# Reading an antibody interface on a bacterial replication protein

The starting design is an antibody Fv that sits on a patch of loops and helical residues of its target, a bacterial replication protein.

Target: MTPTSSRIQRVRQAGSEHQVVTVQSPKQASARYCKRPCPDCPWRVDAVGKWPAEAFRASAETAYDMATHTFACHSAGATNPRLCAGFLLRGADHNLSVRLERMHGRVGSDVEDGGQILYPSYVAMAVANGVPSNDPALQACRESYFEAQQVDSGEQ

Starting design: VH: EVQLVQSGAEVKKPGASVKVSCKASGYNFTKHPMHWVRQAPGQGLEWIGYIVPVVDYTTYRRKFQGRVTMTADTSTSTVYMELSSLRSEDTAVYYCARGKDGGNYLAYWGQGTLVTVSS VL: DVQVTQSPSSLSASVGDRVTITCRSSQSLLYDNGKNYLSWYLHKPGKAPQLLIYEASNRASGVPDRFSGSGSGTDFTLTISSLQPEDFATYYCQQLYNPPYTFGQGTKVEIK

The two are predicted to dock like this:
Amino acid sequence: MTPTSSRIQRVRQAGSEHQVVTVQSPKQASARYCKRPCPDCPWRVDAVGKWPAEAFRASAETAYDMATHTFACHSAGATNPRLCAGFLLRGADHNLSVRLERMHGRVGSDVEDGGQILYPSYVAMAVANGVPSNDPALQACRESYFEAQQVDSGEQ
Amino acid sequence: EVQLVQSGAEVKKPGASVKVSCKASGYNFTKHPMHWVRQAPGQGLEWIGYIVPVVDYTTYRRKFQGRVTMTADTSTSTVYMELSSLRSEDTAVYYCARGKDGGNYLAYWGQGTLVTVSS
Amino acid sequence: DVQVTQSPSSLSASVGDRVTITCRSSQSLLYDNGKNYLSWYLHKPGKAPQLLIYEASNRASGVPDRFSGSGSGTDFTLTISSLQPEDFATYYCQQLYNPPYTFGQGTKVEIK
Repeated sequence: MTPTSSRIQRVRQAGSEHQVVTVQSPKQASARYCKRPCPDCPWRVDAVGKWPAEAFRASAETAYDMATHTFACHSAGATNPRLCAGFLLRGADHNLSVRLERMHGRVGSDVEDGGQILYPSYVAMAVANGVPSNDPALQACRESYFEAQQVDSGEQ
Repeated sequence: EVQLVQSGAEVKKPGASVKVSCKASGYNFTKHPMHWVRQAPGQGLEWIGYIVPVVDYTTYRRKFQGRVTMTADTSTSTVYMELSSLRSEDTAVYYCARGKDGGNYLAYWGQGTLVTVSS
Repeated sequence: DVQVTQSPSSLSASVGDRVTITCRSSQSLLYDNGKNYLSWYLHKPGKAPQLLIYEASNRASGVPDRFSGSGSGTDFTLTISSLQPEDFATYYCQQLYNPPYTFGQGTKVEIK
């Protein structure tokens, strides 16, 4: 289960020009993160086919610019979700919630691929799992920094 | 229903090559890794490697590196494993296998292909 | 590479016996997600192997309740609570932590 970010619980009026907005933050349910992609991680090329294409359509927004929804480790369980290592490595570069967690030091620089071959981006993973490359859900997905570095390092 | 049907038994001389096929049906072929596992007479199961057809990625156990090649033909939903420079110890039953739910826990197996290398 | 070693290499048992087989890994098979990446297979001559247990403790579809898997980290056990005639076979563990996905050497369970 992917944890939701903050949601509005209640809006109360406070005078004629102002509202008091009560926001439920899932900070205590905020995932710890996985430091290496497990064998079931959808970001690993050898986990292809484990989840249906519809799941990748539904989670595509995690890779949009300034997105607040995150891609949790699907094997970590619903009651204590963890940020997926593959997501942190290849899909979260433009994700606002992850950028904030990094700024606060709650997601470190200790995430590694563990010697595993990962898809270079969300789009590459989704297409490999059966989402058409022209699917509307994929059009706003951002390129990963990993993809950009592949162009820069192609001479090696 | 997932089915993996392998090519028939082969008899080869040392130094030759063998190419075993595994035709898949009942699922989206490109979206699942295909593993190869062998069992020599009197021996246990030995993992050889896998291929991920959708991205044309392969990995092999080190002892087979340089002698094994796995390929996929998406138009026929068939994986091939070719083993070259055959030795008598390559005599074995060769299985193709697919993981459950697309992972690597091998739930679906071909019927096996006996390859005999006689000197 | 990760190595897995089974014990015993063979055993003799009677129908109805409780049988245990162990599998020891050269390194931990436990990931941050709390899962242990080990499977157990049953193999009879002339047939393809059959997946019994995945993720160390989960029974595969269609596998009888008498089969159970346990253990974590480096030490794992397959238990057959009441051996049946069809259970005389060779059993293999396999690690799925990292390629190469190595098998144990096998444990042959024979009728006494």

Numbering runs sequentially along each chain, and binder residues are marked heavy or light. The heavy chain covers target V45, D46, V48 and G49 and reaches A128 and N129. The light chain lies along the target's P37 to D40 loop and hydrogen-bonds to neighbours including target R44, S75 and Q116. Every structure and binding effect here is computed, not measured.

## 1. Heavy K31Y + light N98S

Heavy K31 hydrogen-bonds to the backbone of target G49 and N129, and light N98 to target Q116. What happens with tyrosine and serine in their places?

Prediction: Computed binding drops sharply, and no reliable pose emerges. A rigid ring may fit poorly beside target N129, or serine may fall short of target Q116.

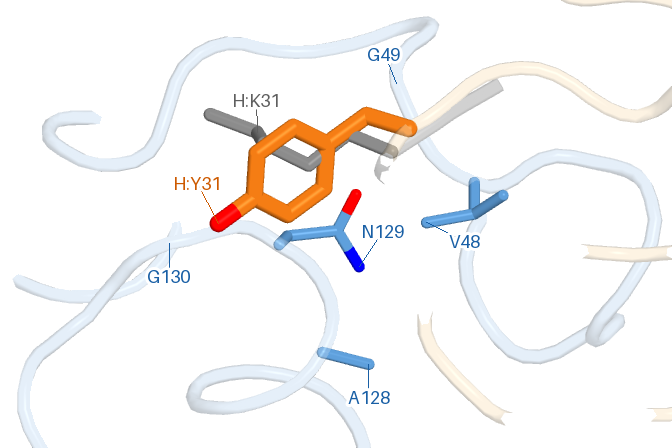
Heavy K31Y near target G49 and N129, with the old side chain gray, the new one orange and target residues blue. Here and below, any dashes link polar atoms that lie close in one sampled model; the text goes by what most predictions agree on, which may be fewer bonds.

## 2. Heavy D101N + heavy N104S

In CDR-H3, heavy D101 grazes target G49 and K50, while heavy N104 brushes target D46. Do mild substitutions here register?

Prediction: The candidate ranks far lower, with no settled placement. The faint original contacts do not explain so large a loss.

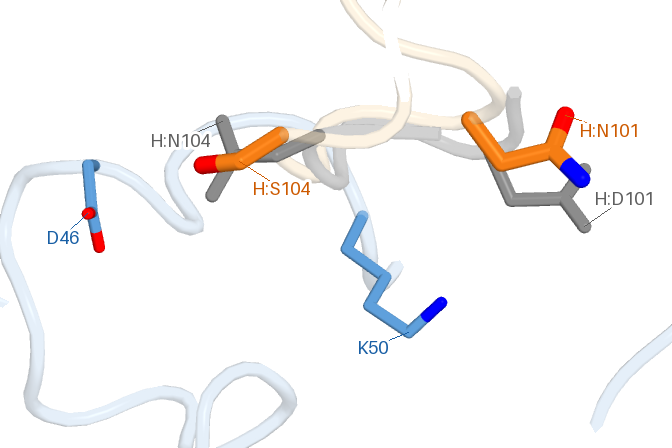
Heavy D101N + heavy N104S with target D46 and K50.

## 3. Light N33S + light E55Y

Light N33 hydrogen-bonds to target S75, and light E55 lies near the similarly negative target D40. What follows from shortening one and neutralizing the other?

Prediction: The modelled interaction gets much weaker, and the pose is uncertain. Any relief of repulsion may be outweighed by tyrosine's bulk or a disturbed CDR-L1.

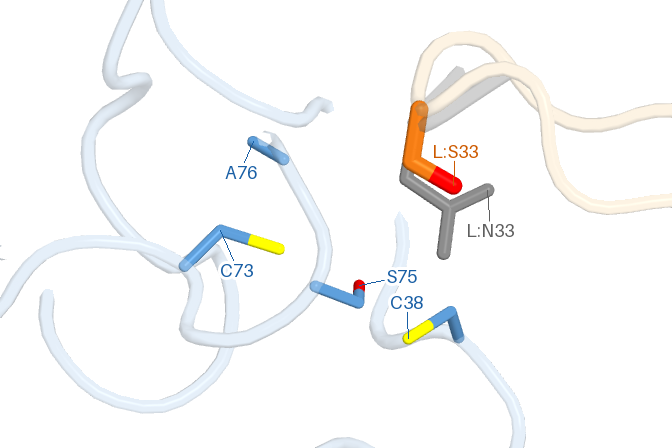
Light N33S, laid onto the earlier pose, near target S75 and A76.

## 4. Heavy D56G + light Y37H + light P99L

Heavy D56 has no steady partner, and light P99 skims target Q116. Light Y37 rests against target C38, P39 and D40, hydrogen-bonding to the last. How does replacing all three fare?

Prediction: It ranks lower and lacks a dependable pose. Histidine may not reach target D40 as tyrosine does, though the other substitutions could contribute.

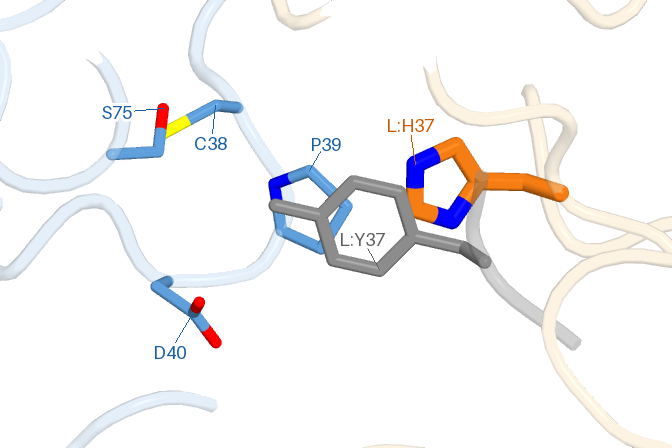
Light Y37H beside target C38, P39 and D40.

## 5. Heavy Y50N

Heavy Y50, in CDR-H2, lies against target D46 and hydrogen-bonds to it. Can a smaller polar side chain do that job?

Prediction: Computed binding goes far down, leaving the placement unresolved. Asparagine can hydrogen-bond too, so the missing ingredient is probably tyrosine's reach and packing surface.

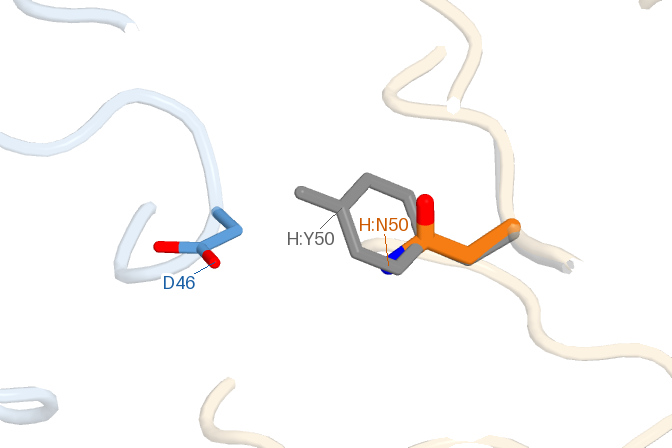
Heavy Y50N beside target D46.

## 6. Heavy D101P + light Y31R + light Y101F

Heavy D101 sits at the edge of target G49 and K50. Light Y31 covers target P37, C38 and P39, and light Y101 hydrogen-bonds to target R44 and D46. What do a proline, an arginine and a deleted hydroxyl bring?

Prediction: The candidate ranks much lower, with no trustworthy pose. Lost ring packing at light 31 is one plausible cause, but the three effects cannot be separated here.

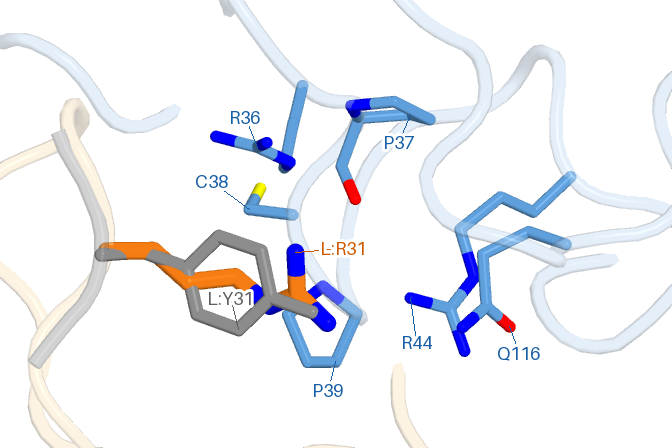
Light Y31R, laid onto the earlier pose, near target P37, C38 and P39.

## 7. Heavy G102Y

Heavy G102 lightly touches the target stretch from D46 to K50. Does a large ring make use of that closeness?

Prediction: The modelled interaction becomes far weaker, and no clear pose remains. There may be no room for the ring, or CDR-H3 may need glycine's backbone freedom.

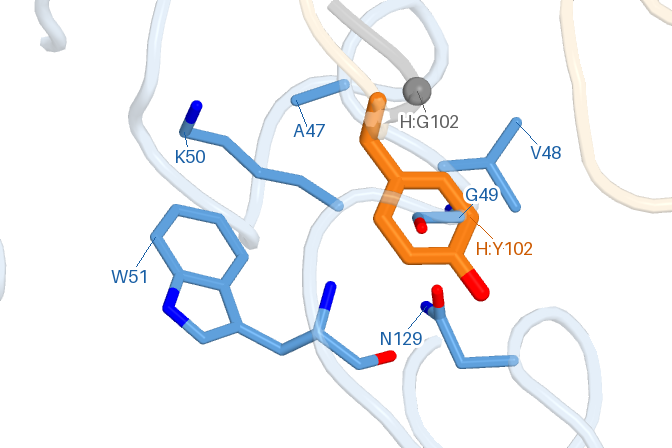
Heavy G102Y, laid onto the earlier pose, near target A47 to W51.

## 8. Heavy K31R

Heavy K31, in CDR-H1, bonds to the backbone of target G49 and N129 and leans on the latter. Does it matter which positive side chain sits here?

Prediction: Computed binding goes up, making this the best design so far. Arginine keeps the same contacts, so they do not explain the gain. Its broad guanidinium group may offer better hydrogen-bond geometry while staying more flexible than tyrosine.

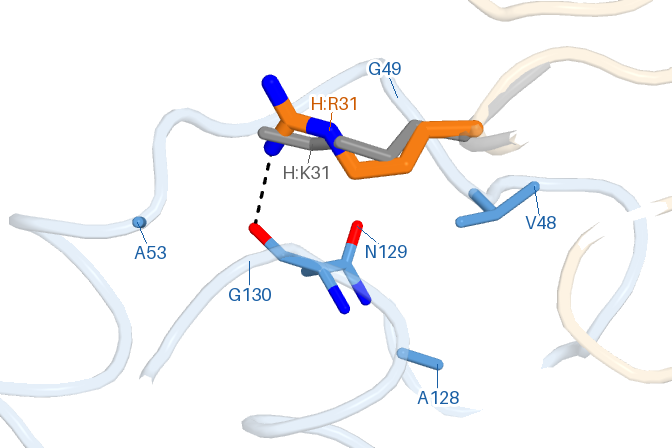
Heavy K31R near target G49, N129 and G130.

## 9. Light N98D

With heavy R31 carried forward, light N98 in CDR-L3 still hydrogen-bonds to target Q116. What does a negative charge of similar shape do?

Prediction: The ranking is about level, and the substitution is not kept. Aspartate retains the bond and adds a salt bridge to target R36. Meanwhile, light D32 loses its bond to the backbone of target K35, perhaps cancelling the benefit.

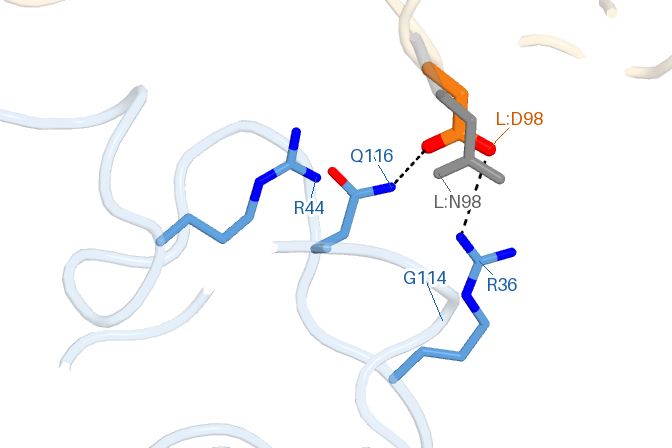
Light N98D with target R36, R44 and Q116.

## 10. Heavy Y57K + light N98D

Heavy Y57 rests on target V45 and I117, and light N98 bonds to target Q116. How does the aspartate fare alongside a lysine at heavy 57?

Prediction: The modelled interaction gets stronger, and both substitutions are carried forward. Heavy K57 touches only target I117, while light D98 bridges to target R36 and R44 and keeps Q116. Light D32 trades its backbone bond for a salt bridge with target R82, heavy V52 gains target V48, and heavy V55 meets target Y119. Since light N98D alone changes little, the lysine or the pairing probably lets the antibody settle differently.

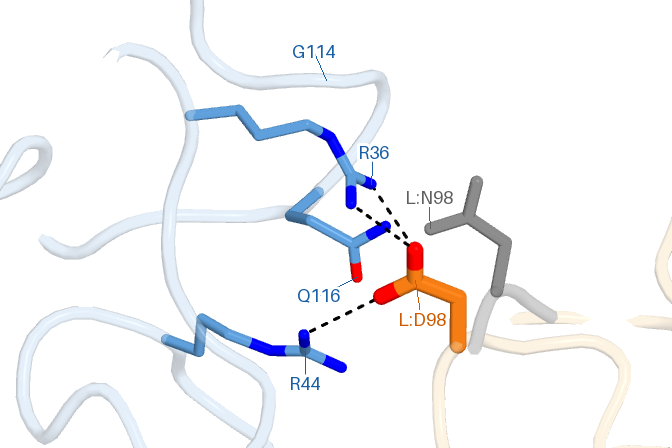
Light N98D among target R36, R44, G114 and Q116.

## 11. Heavy V52L + light K35W + light D98W

Heavy V52 contacts target V45 and V48. Light K35 pairs with target D40, and light D98 with target R36, R44 and Q116. Can larger hydrophobic side chains serve here?

Prediction: Computed binding falls steeply, without a credible pose. The tryptophans cannot form the salt bridges, a likely cost, and any of the three could crowd the interface.

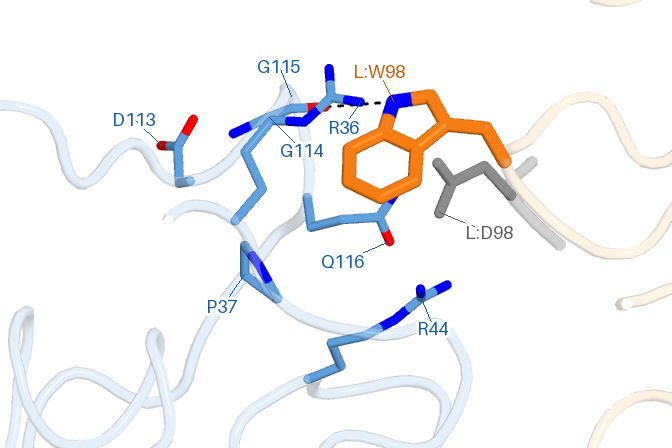
Light D98W near target R36, R44 and Q116.

## 12. Heavy K57Y + light Y37R + light D98Q

Heavy K57 touches target I117, light Y37 holds target P39 and D40, and light D98 engages target R36, R44 and Q116. What if the heavy tyrosine returns, arginine is placed near target D40, and light 98 turns neutral?

Prediction: This candidate ranks far below the best design so far, its pose undetermined. Lost ring packing and salt bridges may outweigh any new charge pairing.

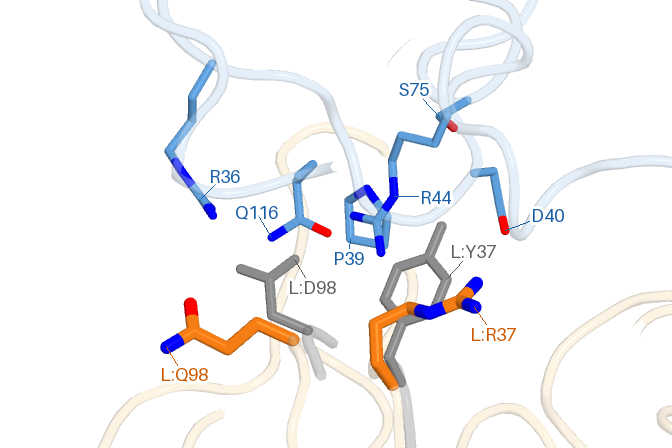
Light Y37R + light D98Q, laid onto the earlier pose, with target R36, P39, D40 and R44.

## 13. Light Y31R

Light Y31, in CDR-L1, now lies against target C38 and P39. What does arginine do here on its own?

Prediction: The modelled interaction is much weaker, and no definite placement appears. A flat ring probably suits this cysteine and proline surface better than a flexible cation, which nearby target arginines may also repel. This substitution could suffice to explain candidate 6.

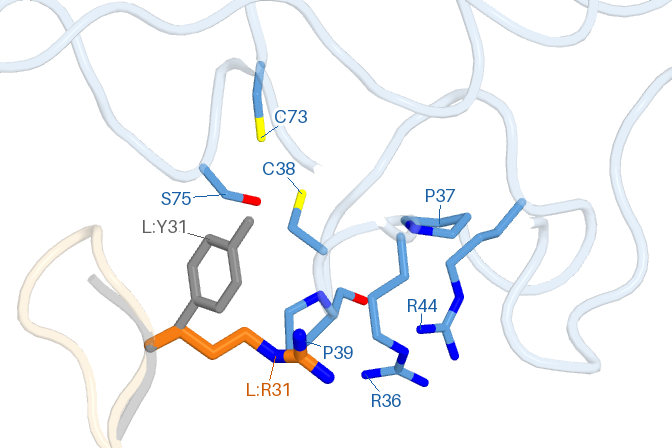
Light Y31R, laid onto the earlier pose, with target R36, C38, P39 and R44.

## 14. Heavy Y105L + light N33G + light Y101N

Heavy Y105 makes no lasting target contact, light N33 touches target S75 and A76, and light Y101 hydrogen-bonds to target R44 and D46. What comes of shrinking all three?

Prediction: The candidate ranks higher, and all three substitutions are kept. None of the new residues steadily touches the target. Instead, heavy D101 gains a backbone-to-backbone bond with target K50, and heavy N104 moves its bond from the backbone of target D46 to the side chain. Heavy Y50 loses its bond to that aspartate, and heavy R31 shifts from target N129 to G130. The smaller residues may let CDR-H3 seat more closely, though none can be credited alone.

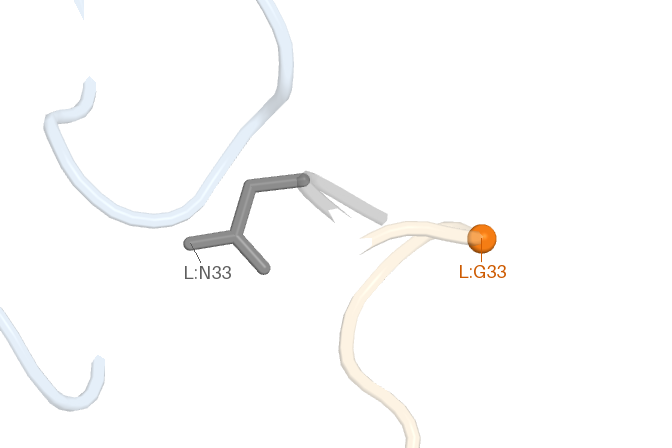
Light N33G, with the old binder laid onto the new pose.

## 15. Heavy R31Q + heavy Y50K

Heavy R31 rests against target G130, and heavy Y50 against target D46. What if the positive charge moves from heavy 31 to heavy 50?

Prediction: Computed binding goes down, so neither substitution stays. Heavy Q31 bonds to the backbone of target A128. Heavy K50 forms a salt bridge with target D46 but approaches the positive target R44, and heavy N104 loses its bond to D46. Those costs, or the loss of arginine, may outweigh the new contacts.

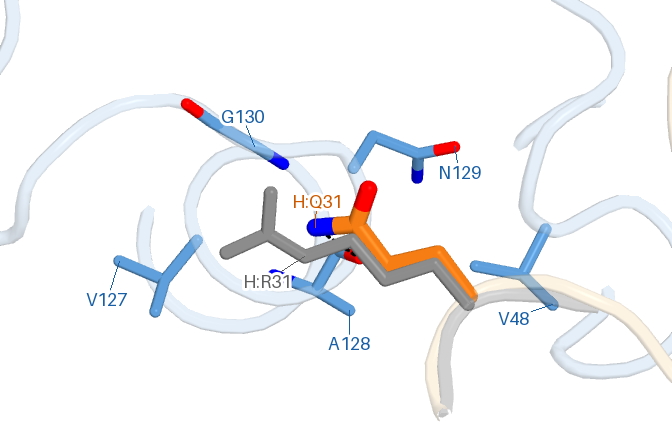
Heavy R31Q near target A128, N129 and G130.

## What this target wants

Candidate 14 is the overall best, ranking far above the start with a confidently predicted interface. It carries heavy K31R + Y57K + Y105L and light N33G + N98D + Y101N.

Final design: VH: EVQLVQSGAEVKKPGASVKVSCKASGYNFTRHPMHWVRQAPGQGLEWIGYIVPVVDKTTYRRKFQGRVTMTADTSTSTVYMELSSLRSEDTAVYYCARGKDGGNLLAYWGQGTLVTVSS VL: DVQVTQSPSSLSASVGDRVTITCRSSQSLLYDGGKNYLSWYLHKPGKAPQLLIYEASNRASGVPDRFSGSGSGTDFTLTISSLQPEDFATYYCQQLYDPPNTFGQGTKVEIK

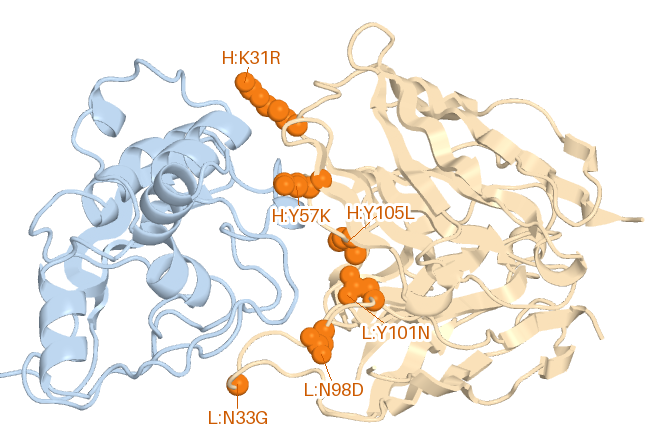
The final complex, with the target pale blue, the binder pale orange and side chains that differ from the start as orange spheres.

The predictions favor tyrosines at light 31 and 37 against the target's C38 to D40 loop, and at heavy 50 against target D46. Compact hydrophobic residues at heavy 33, 52, 54 and 55 cover target V45, V48 and A128. Around these, light K35 pairs with target D40, and light D32 with target R32 and R82. Arginine is favored at heavy 31, as is heavy K57 together with light D98, although that aspartate's salt bridges do not persist in the final pose.

In CDR-H3, the predictions favor keeping heavy G102, with heavy D101 and N104 hydrogen-bonding to target K50 and D46. They disfavor a bulky ring at heavy 102, arginine at light 31 and a short side chain at heavy 50. More tentatively, they also argue against replacing salt-bridging residues with tryptophan or placing a positive charge near target R44.